User: The target is a thiol reductase thioredoxin from Oceanospirillaceae: MDNTDIRLSSNGHSYPQPLAVAWFSARWCAPCKQLAPIIDRIKSAYQDRLHIEKIDVDDQPELAAEFGVRAVPTLVLISRKKVLSFTVGATPYSELSQWIDRYLDESGN

The starting binder is a nanobody: EVQLVESGGGVVQPGGSLRLSCVASRIDVRLASMAWYRQTPGNQRDWLATIALLGGTNYADSVKGRFTVSRDNAKNTVYLQMNSLRPEDTALYYCRDKFNDYWGQGTLVTVSS

In silico complex, binder last:
């Protein structure tokens, strides 16, 4: 059992996918509401290749603090034990898809 | 392997200042959450300061206002600027990569008159 994977929830649940996005969000955040349908499209497009964990910064403030979240929405792209990249603010689907694809190719997927 | 090397410790008088450095190898400090701790003999390591992945900083109450954590991405280095040092700040100081739980070997700071 390898406990060095980056934690994405207070429960420490594992996920089978090679890549994950930590999506820091808040219920009071209008740009986060705009990002939600874009994330749904990403989930459909990437299925078993990408795990997306929505993290509400008010529900999990310690996890948000560990990442140093200062603005929402923030997306952090993670390969198991390594942060690969992050982006802040609402992102159009095409830009988000290109961002993920860059790191899928680099991870050998 | 990840390596963290602390330096900048030494002997300083009360009220003095020191800047500690933590040079990282095989990780990118821009993509890590880095922290400083200190330890006196027989005690657990005490958390002092964190500079998180996304740039936020947090400090223990005992050092807030006196210590500042920062990083220089070009040098892949994290700093701890320590001002208004007191004898109780005497300790072995460590940096840590919080995501992967790597530690340096420490640098000794002695505050005495």
């Amino acid at each position: 059992m390898d406990n060095t994977d980056i934690r994405l929830s207070s429960n420490g649940h594992s996920y089978p996918q090679p890549l994950a996005v930590a999506w820091f969000s808040a219920r009071w955040c209008a740009p986060c509401k705009q990002l939600a349908p874009i994330i749904d499209r990403i989930k459909s497009a990437y299925q078993d290749r990408l795990h997306i964990e929505k993290i509400d910064v008010d529900d999990q403030p310690e996890l948000a603090a560990e990442f140093g979240v200062r603005a929402v929405p923030t997306l952090v792209l993670i390969s198991r034990k390594k942060v690969l990249s992050f982006t802040v603010g609402a992102t159009p689907y095409s830009e988000l898809s290109q961002w993920i694809d860059r790191y899928l190719d680099e991870s050998g997927n | 392997e990840v390596q963290l090397v602390e330096s900048g410790g030494g002997v300083v008088q009360p009220g003095g200042s020191l800047r500690l450095s933590c040079v990282a190898s095989r990780i990118d400090v821009r993509l890590a959450s880095m922290a400083w701790y200190r330890q006196t003999p027989g005690n657990q390591r005490d958390w002092l300061a964190t500079i998180a992945l996304l740039g936020g900083t947090n400090y223990a109450d005992s050092v807030k206002g006196r210590f500042t954590v920062s990083r220089d991405n070009a040098k892949n280095t994290v700093y701890l600027q320590m001002n208004s040092l007191r004898p109780e700040d005497t300790a072995l100081y460590y940096c840590r990569d919080k995501f992967n739980d790597y530690w340096g070997q420490g640098t000794l700071v002695t505050v005495s008159s």

Where do they meet?

Expert: The site spans the target's helical Ala65 to Phe67, the loop Gly68 to Arg70, and strand residues including Val76, Val83 and Phe86. Every structure and binding outcome here is computed, with nothing measured. Numbering is sequential along each chain, without an antibody scheme.

User: What does F99V do in the binder's CDR3?

Expert: Phe99 rests against target Ile6, Phe67 and Val83. Predicted binding is reduced. No reliable pose emerges, but valine may be too short to span this hydrophobic patch.

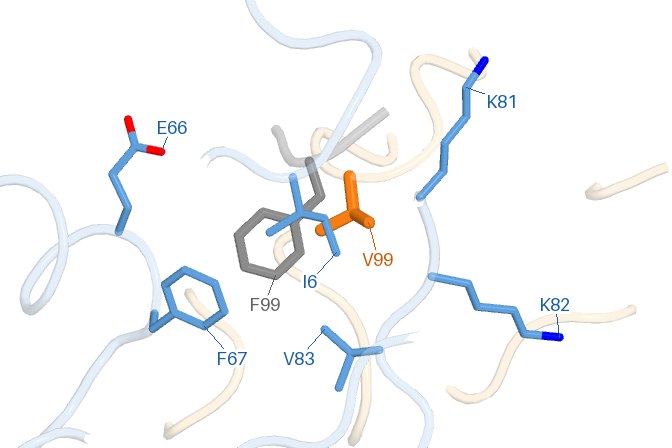
F99V near target Ile6, Phe67 and Val83, with the old side chain gray, the new one orange and the target blue. The close-ups each come from a single predicted structure, whose polar contacts are dashed; the text goes by what most predictions agree on, which may be fewer bonds.

User: And G56W, in CDR2?

Expert: Gly56 only grazes target Arg70. The mutant is disfavored by the calculation. Its placement is uncertain, and the loop may need glycine's small size or flexibility.

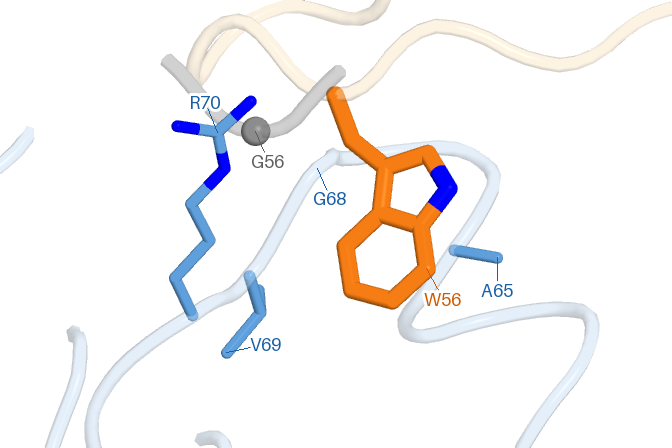
G56W beside target Gly68 and Arg70.

User: What about R30I+A52Y+F99W?

Expert: Arg30 brushes target Phe86, Ala52 skims target Ala65 to Gly68, and Phe99 covers its hydrophobic patch. Predicted binding is reduced, with no dependable pose. The larger rings may crowd target Phe67, though no substitution is isolated.

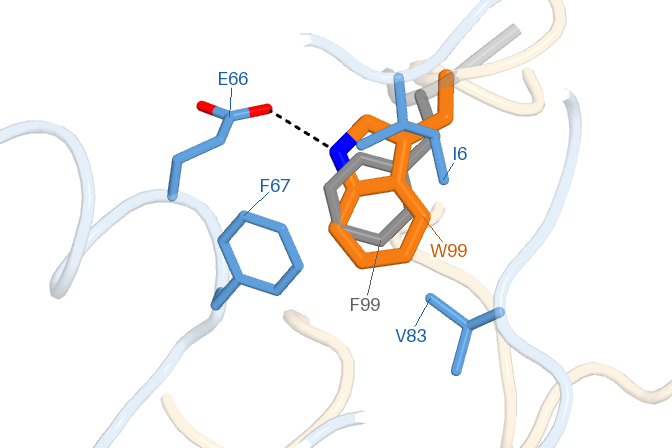
F99W near target Ile6, Phe67 and Val83.

User: How does L54M fare?

Expert: Leu54, in CDR2, nestles among target Phe67, Gly68, Val69, Thr74 and Phe86, its backbone hydrogen-bonding to Phe67 and Arg70. Predicted binding is essentially unchanged, so leucine stays. Methionine loses the Phe67 packing and Arg70 bond but keeps the rest, suggesting that a flexible hydrophobic chain can stand in.

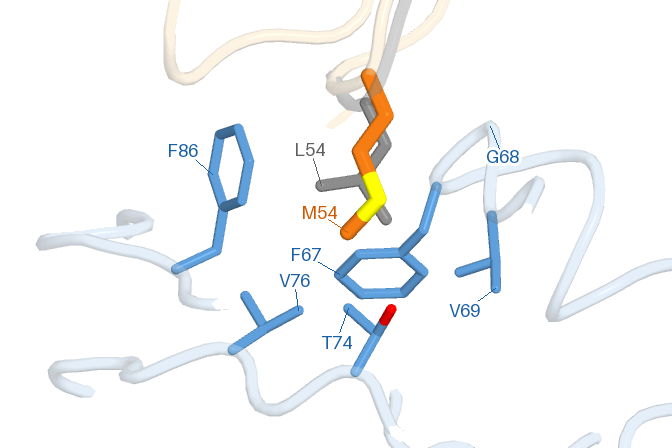
L54M among target Phe67, Val69, Thr74 and Phe86.

User: And L53N+L54I+F99W?

Expert: Leu53 contacts target Phe67, Val76, Val83 and Phe86, and Leu54 and Phe99 also meet Phe67. The calculation disfavors the combination and cannot place it reliably. Burying polar asparagine could be costly, as could either change of shape.

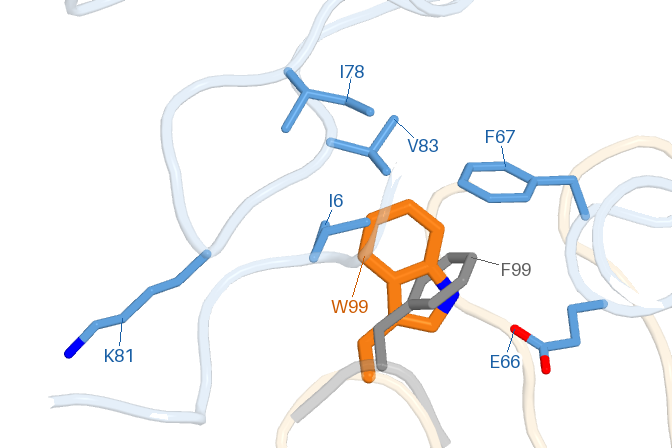
F99W overlaid on the parent's pose, near target Ile6, Phe67 and Val83.

User: What does N100Q do?

Expert: Asn100, in CDR3, hydrogen-bonds to the backbone of target Lys81. Predicted binding is greatly improved, and this mutant becomes the parent. Glutamine trades that bond for packing against target Lys81 and Lys82, perhaps because its extra methylene gives a more comfortable reach.

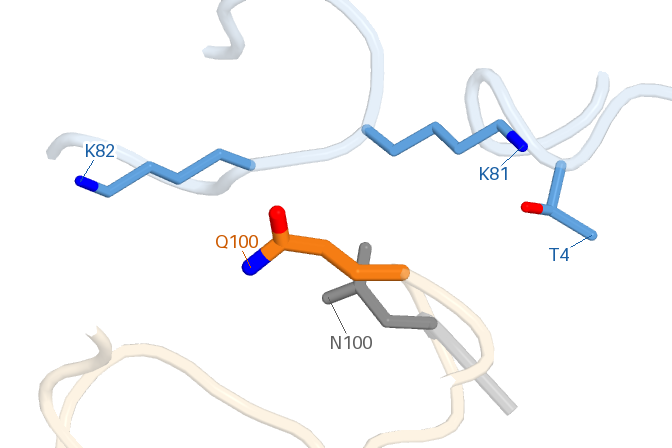
N100Q beside target Thr4, Lys81 and Lys82.

User: What about L31F, in CDR1?

Expert: Leu31 now lies against target Val83, Leu84 and Phe86. Phenylalanine is strongly disfavored by the calculation. No clear pose results, and a rigid ring may fit poorly against this strand.

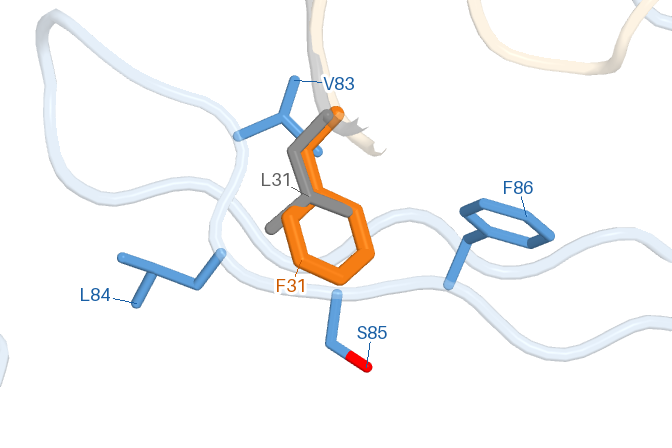
L31F beside target Val83, Leu84 and Phe86.

User: And L31Y?

Expert: It replaces the same leucine against the same strand. Predicted binding is sharply reduced, again without a settled pose. With both aromatics losing, ring bulk is a likelier cause than the hydroxyl.

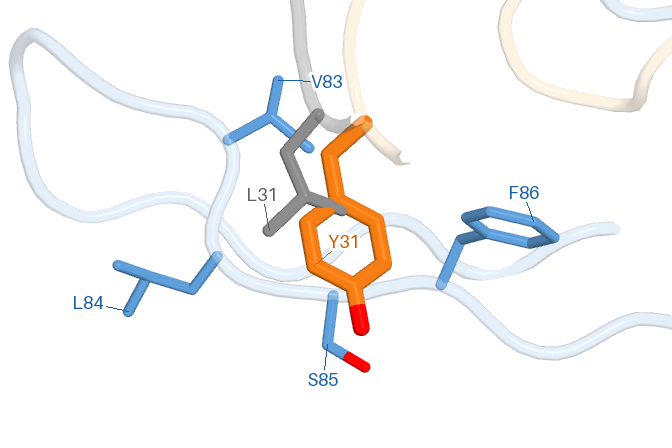
L31Y beside target Val83, Leu84 and Phe86.

User: How about L54H+G55R+Q100F?

Expert: Leu54 occupies the pocket by target Val69, Gly55 grazes target Gly68 and Arg70, and Gln100 meets the two target lysines. The calculation strongly disfavors this mutant, leaving its position unresolved. Polar histidine in a hydrophobic pocket is one of several possible causes.

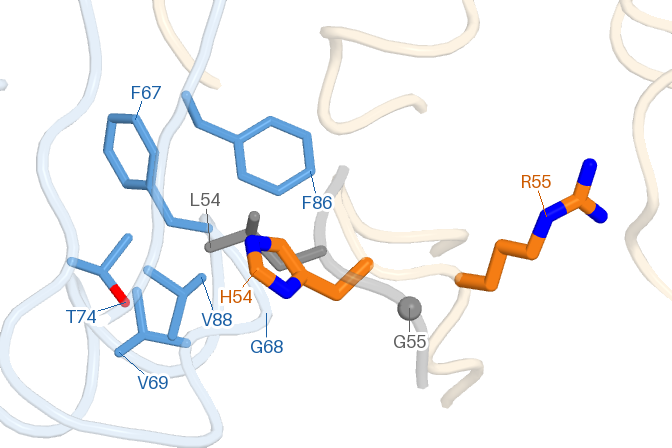
L54H+G55R near target Phe67, Gly68, Val69 and Phe86.

User: What happens with D101M?

Expert: Asp101, in CDR3, has no consistent target contact. Predicted binding is greatly reduced, and no trustworthy pose remains. The contacts do not explain this.

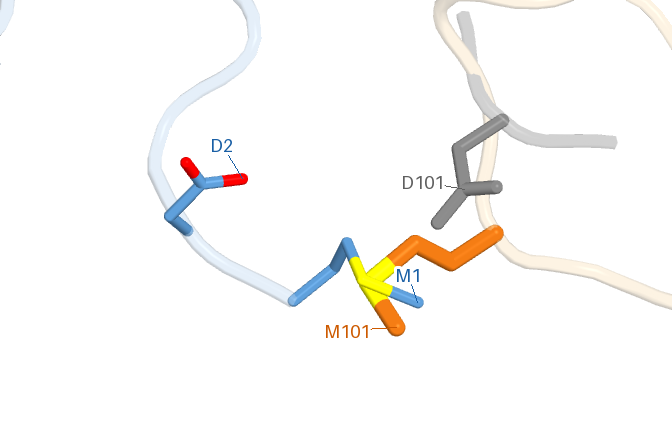
D101M overlaid on the parent's pose, near target Met1 and Asp2.

User: And L53V?

Expert: Leu53 touches target Phe67, Val76, Val83 and Phe86. Valine is favored by the calculation and joins Gln100 in the parent. It gives up target Val76, while binder Leu54 gains target Phe24 and Val76, and binder Ala52 settles against Phe67. Binder Ser33 loses its hydrogen bond to the target Glu66 backbone. The shorter side chain probably lets its neighbor sit deeper.

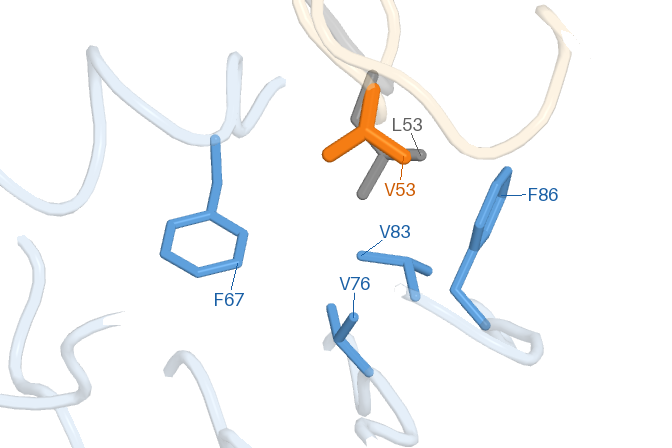
L53V among target Phe67, Val76, Val83 and Phe86.

User: What about S33D?

Expert: Ser33, in CDR1, now only brushes target Glu66. Predicted binding is greatly reduced. The pose is uncertain, but repulsion between aspartate and that glutamate is plausible.

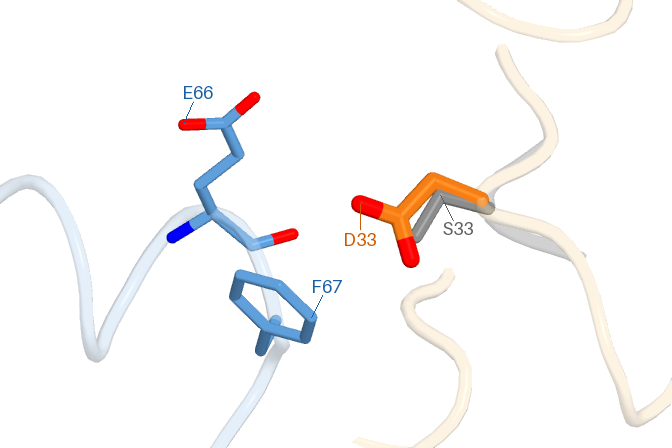
S33D overlaid on the parent's pose, near target Glu66 and Phe67.

User: How does L54V fare?

Expert: Leu54 now contacts target Phe24, Phe67, Gly68, Val69, Thr74, Val76 and Phe86. This mutant is heavily disfavored by the calculation. Valine keeps the backbone bond to Phe67 but loses Phe24, Gly68, Val76 and the bond to target Arg70, although binder Ser33 regains its bond. Since methionine is tolerated in an earlier parent, reach seems to matter here.

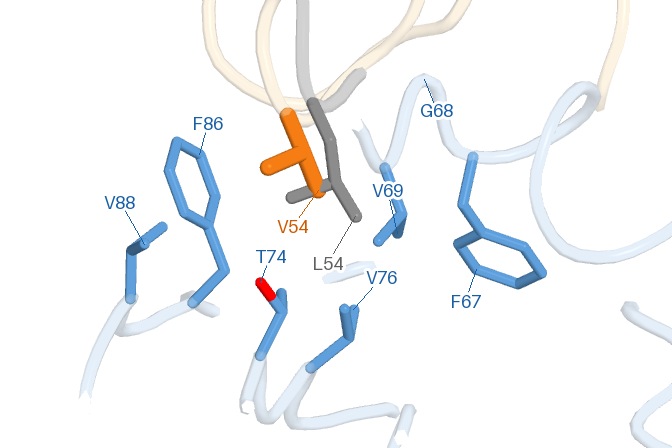
L54V among target Phe67, Val69, Thr74 and Phe86.

User: And L31W+V53W+F99S?

Expert: All three original residues touch target Val83, with Leu31 and Val53 also on Phe86, and Val53 and Phe99 on Phe67. Predicted binding is severely reduced, with no convincing pose. The tryptophans may overfill the interface while serine leaves a gap.

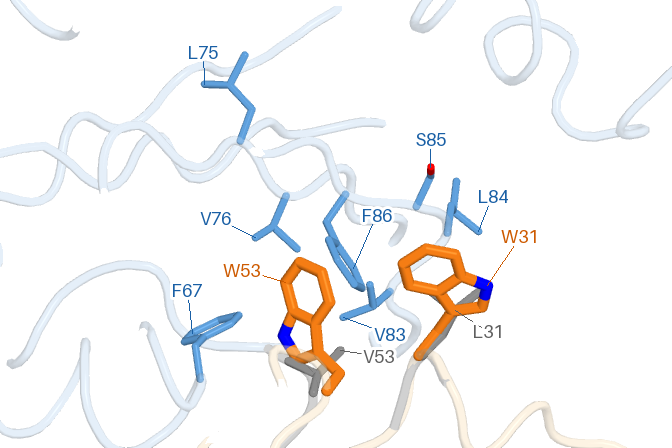
L31W+V53W overlaid on the parent's pose, near target Phe67, Val83 and Phe86.

User: What about A52L+L54D+G56L?

Expert: Ala52 touches target Phe67, Leu54 fills its pocket, and Gly56 shares a backbone hydrogen bond with target Gly68. The calculation strongly disfavors the set and finds no reliable arrangement. Burying aspartate's charge is a likely cost, inseparable here from the added leucines.

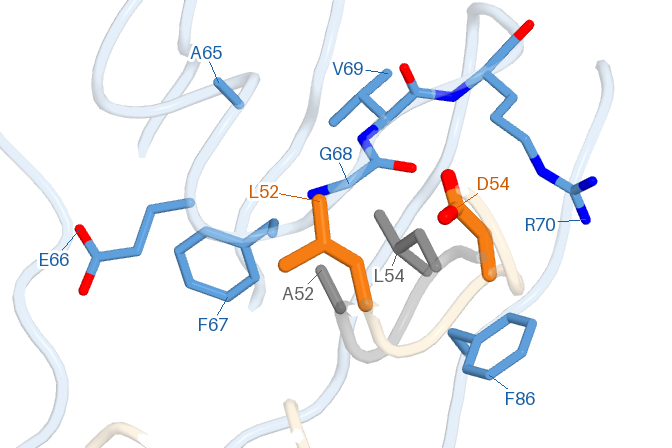
A52L+L54D overlaid on the parent's pose, near target Phe67, Gly68 and Phe86.

User: And A52G+N58R+K98R?

Expert: Ala52 leans on target Phe67, while Asn58 and Lys98 have no steady target partner. Predicted binding is improved, and all three substitutions enter the parent. Gly52 makes only light contact, Arg58 lies against target Ala65, and Arg98 forms a salt bridge with target Glu66. Binder Ser33 recovers its bond to Glu66, and binder Val53 gains a backbone bond to Phe67 while losing target Val83. Glycine may let the loop approach more closely as the arginines extend the interface, but their shares are unresolved.

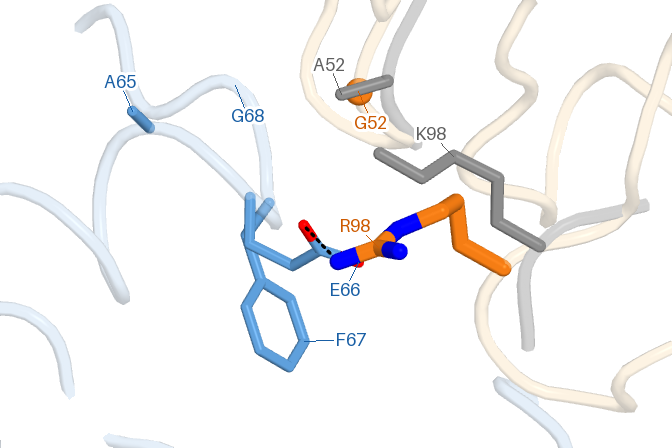
A52G+K98R beside target Ala65, Glu66 and Phe67.

User: What does L31F+L54R+G56P do?

Expert: Leu31 lies along the target strand, Leu54 sits in its pocket, and Gly56 bonds to target Gly68. The mutant is strongly disfavored by the calculation and lacks a clear pose. L31F already loses alone, arginine would bury a charge, and proline restricts the backbone, so each could contribute.

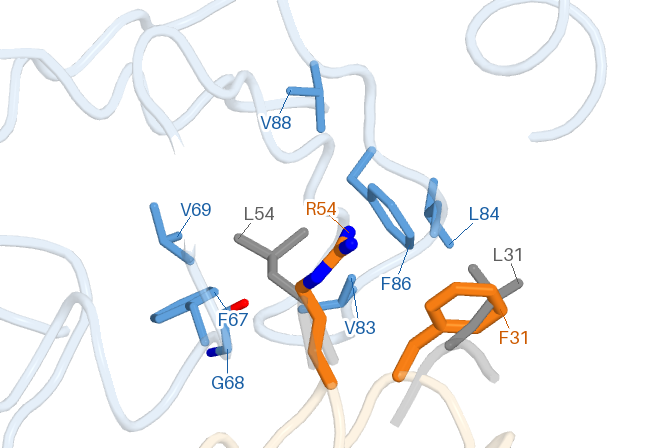
L31F+L54R near target Phe67, Val83 and Phe86.

User: How about V53R+G55D+D101T?

Expert: Val53 contacts target Phe67 and Phe86, Gly55 skims target Phe67, Gly68 and Arg70, and Asp101 makes no lasting contact. Predicted binding is greatly reduced, with placement uncertain. New charges beside the hydrophobic patch may be responsible, as may losing Asp101.

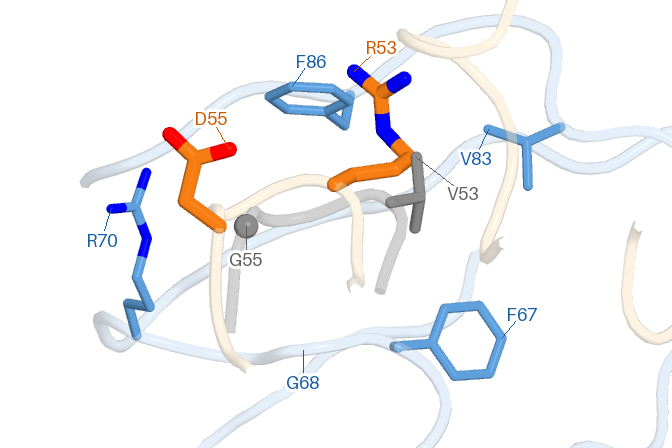
V53R+G55D overlaid on the parent's pose, near target Phe67, Arg70 and Phe86.

User: And R98K?

Expert: Arg98 rests against target Glu66 in a salt bridge. Predicted binding is about the same, so the parent keeps arginine. Lysine hardly reaches Glu66, suggesting that the bridge is dispensable and the earlier gain owes more to A52G, N58R or both.

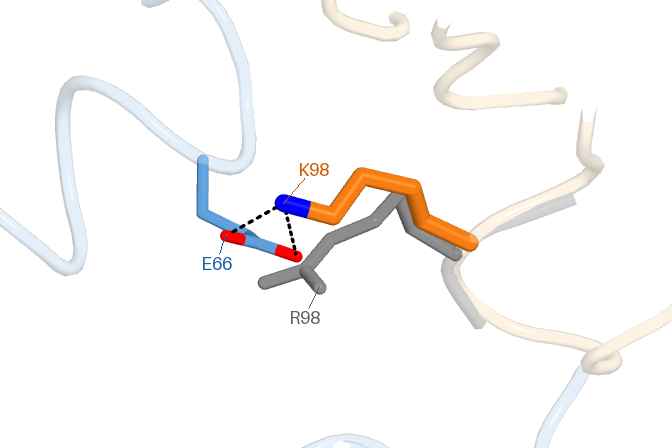
R98K beside target Glu66.

User: Which design is best overall?

Expert: The calculation strongly favors A52G+L53V+N58R+K98R+N100Q over the start, and its interface is confidently predicted. Its sequence is: EVQLVESGGGVVQPGGSLRLSCVASRIDVRLASMAWYRQTPGNQRDWLATIGVLGGTRYADSVKGRFTVSRDNAKNTVYLQMNSLRPEDTALYYCRDRFQDYWGQGTLVTVSS

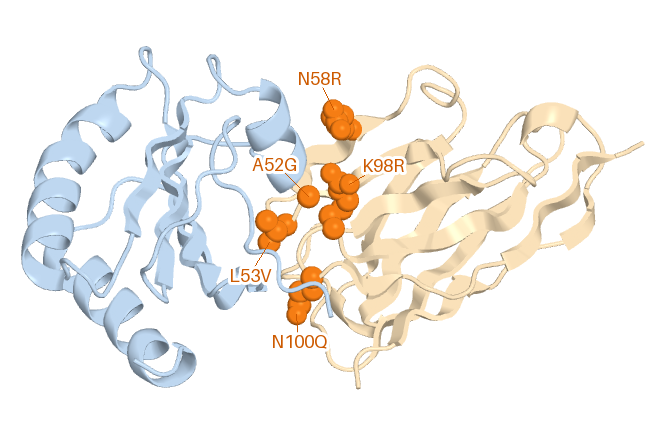
The final complex, with the target pale blue, the binder pale orange and side chains changed from the start as orange spheres.

User: What does this target want from a binder?

Expert: The predictions favor closely fitted hydrophobic side chains over target Phe67, Val83 and Phe86. On the binder, that means leucine at 31, compact valine at 53, a side chain with leucine's reach at 54, and phenylalanine at 99. Around this core, they favor CDR2 backbone bonds to target Phe67, Gly68 and Arg70, serine at 33, glycine at 56, and glutamine at 100 beside target Lys82. Binder Gly52 and Arg58 are supported only together, and position 98 accepts arginine or lysine.

The predictions argue against aromatics at 31, valine at 54 or 99, tryptophan at 56 and aspartate at 33. Charges at 53 to 55 also look unfavorable, though they appear only in combinations. Binder Asp101 seems worth keeping even without a steady target contact.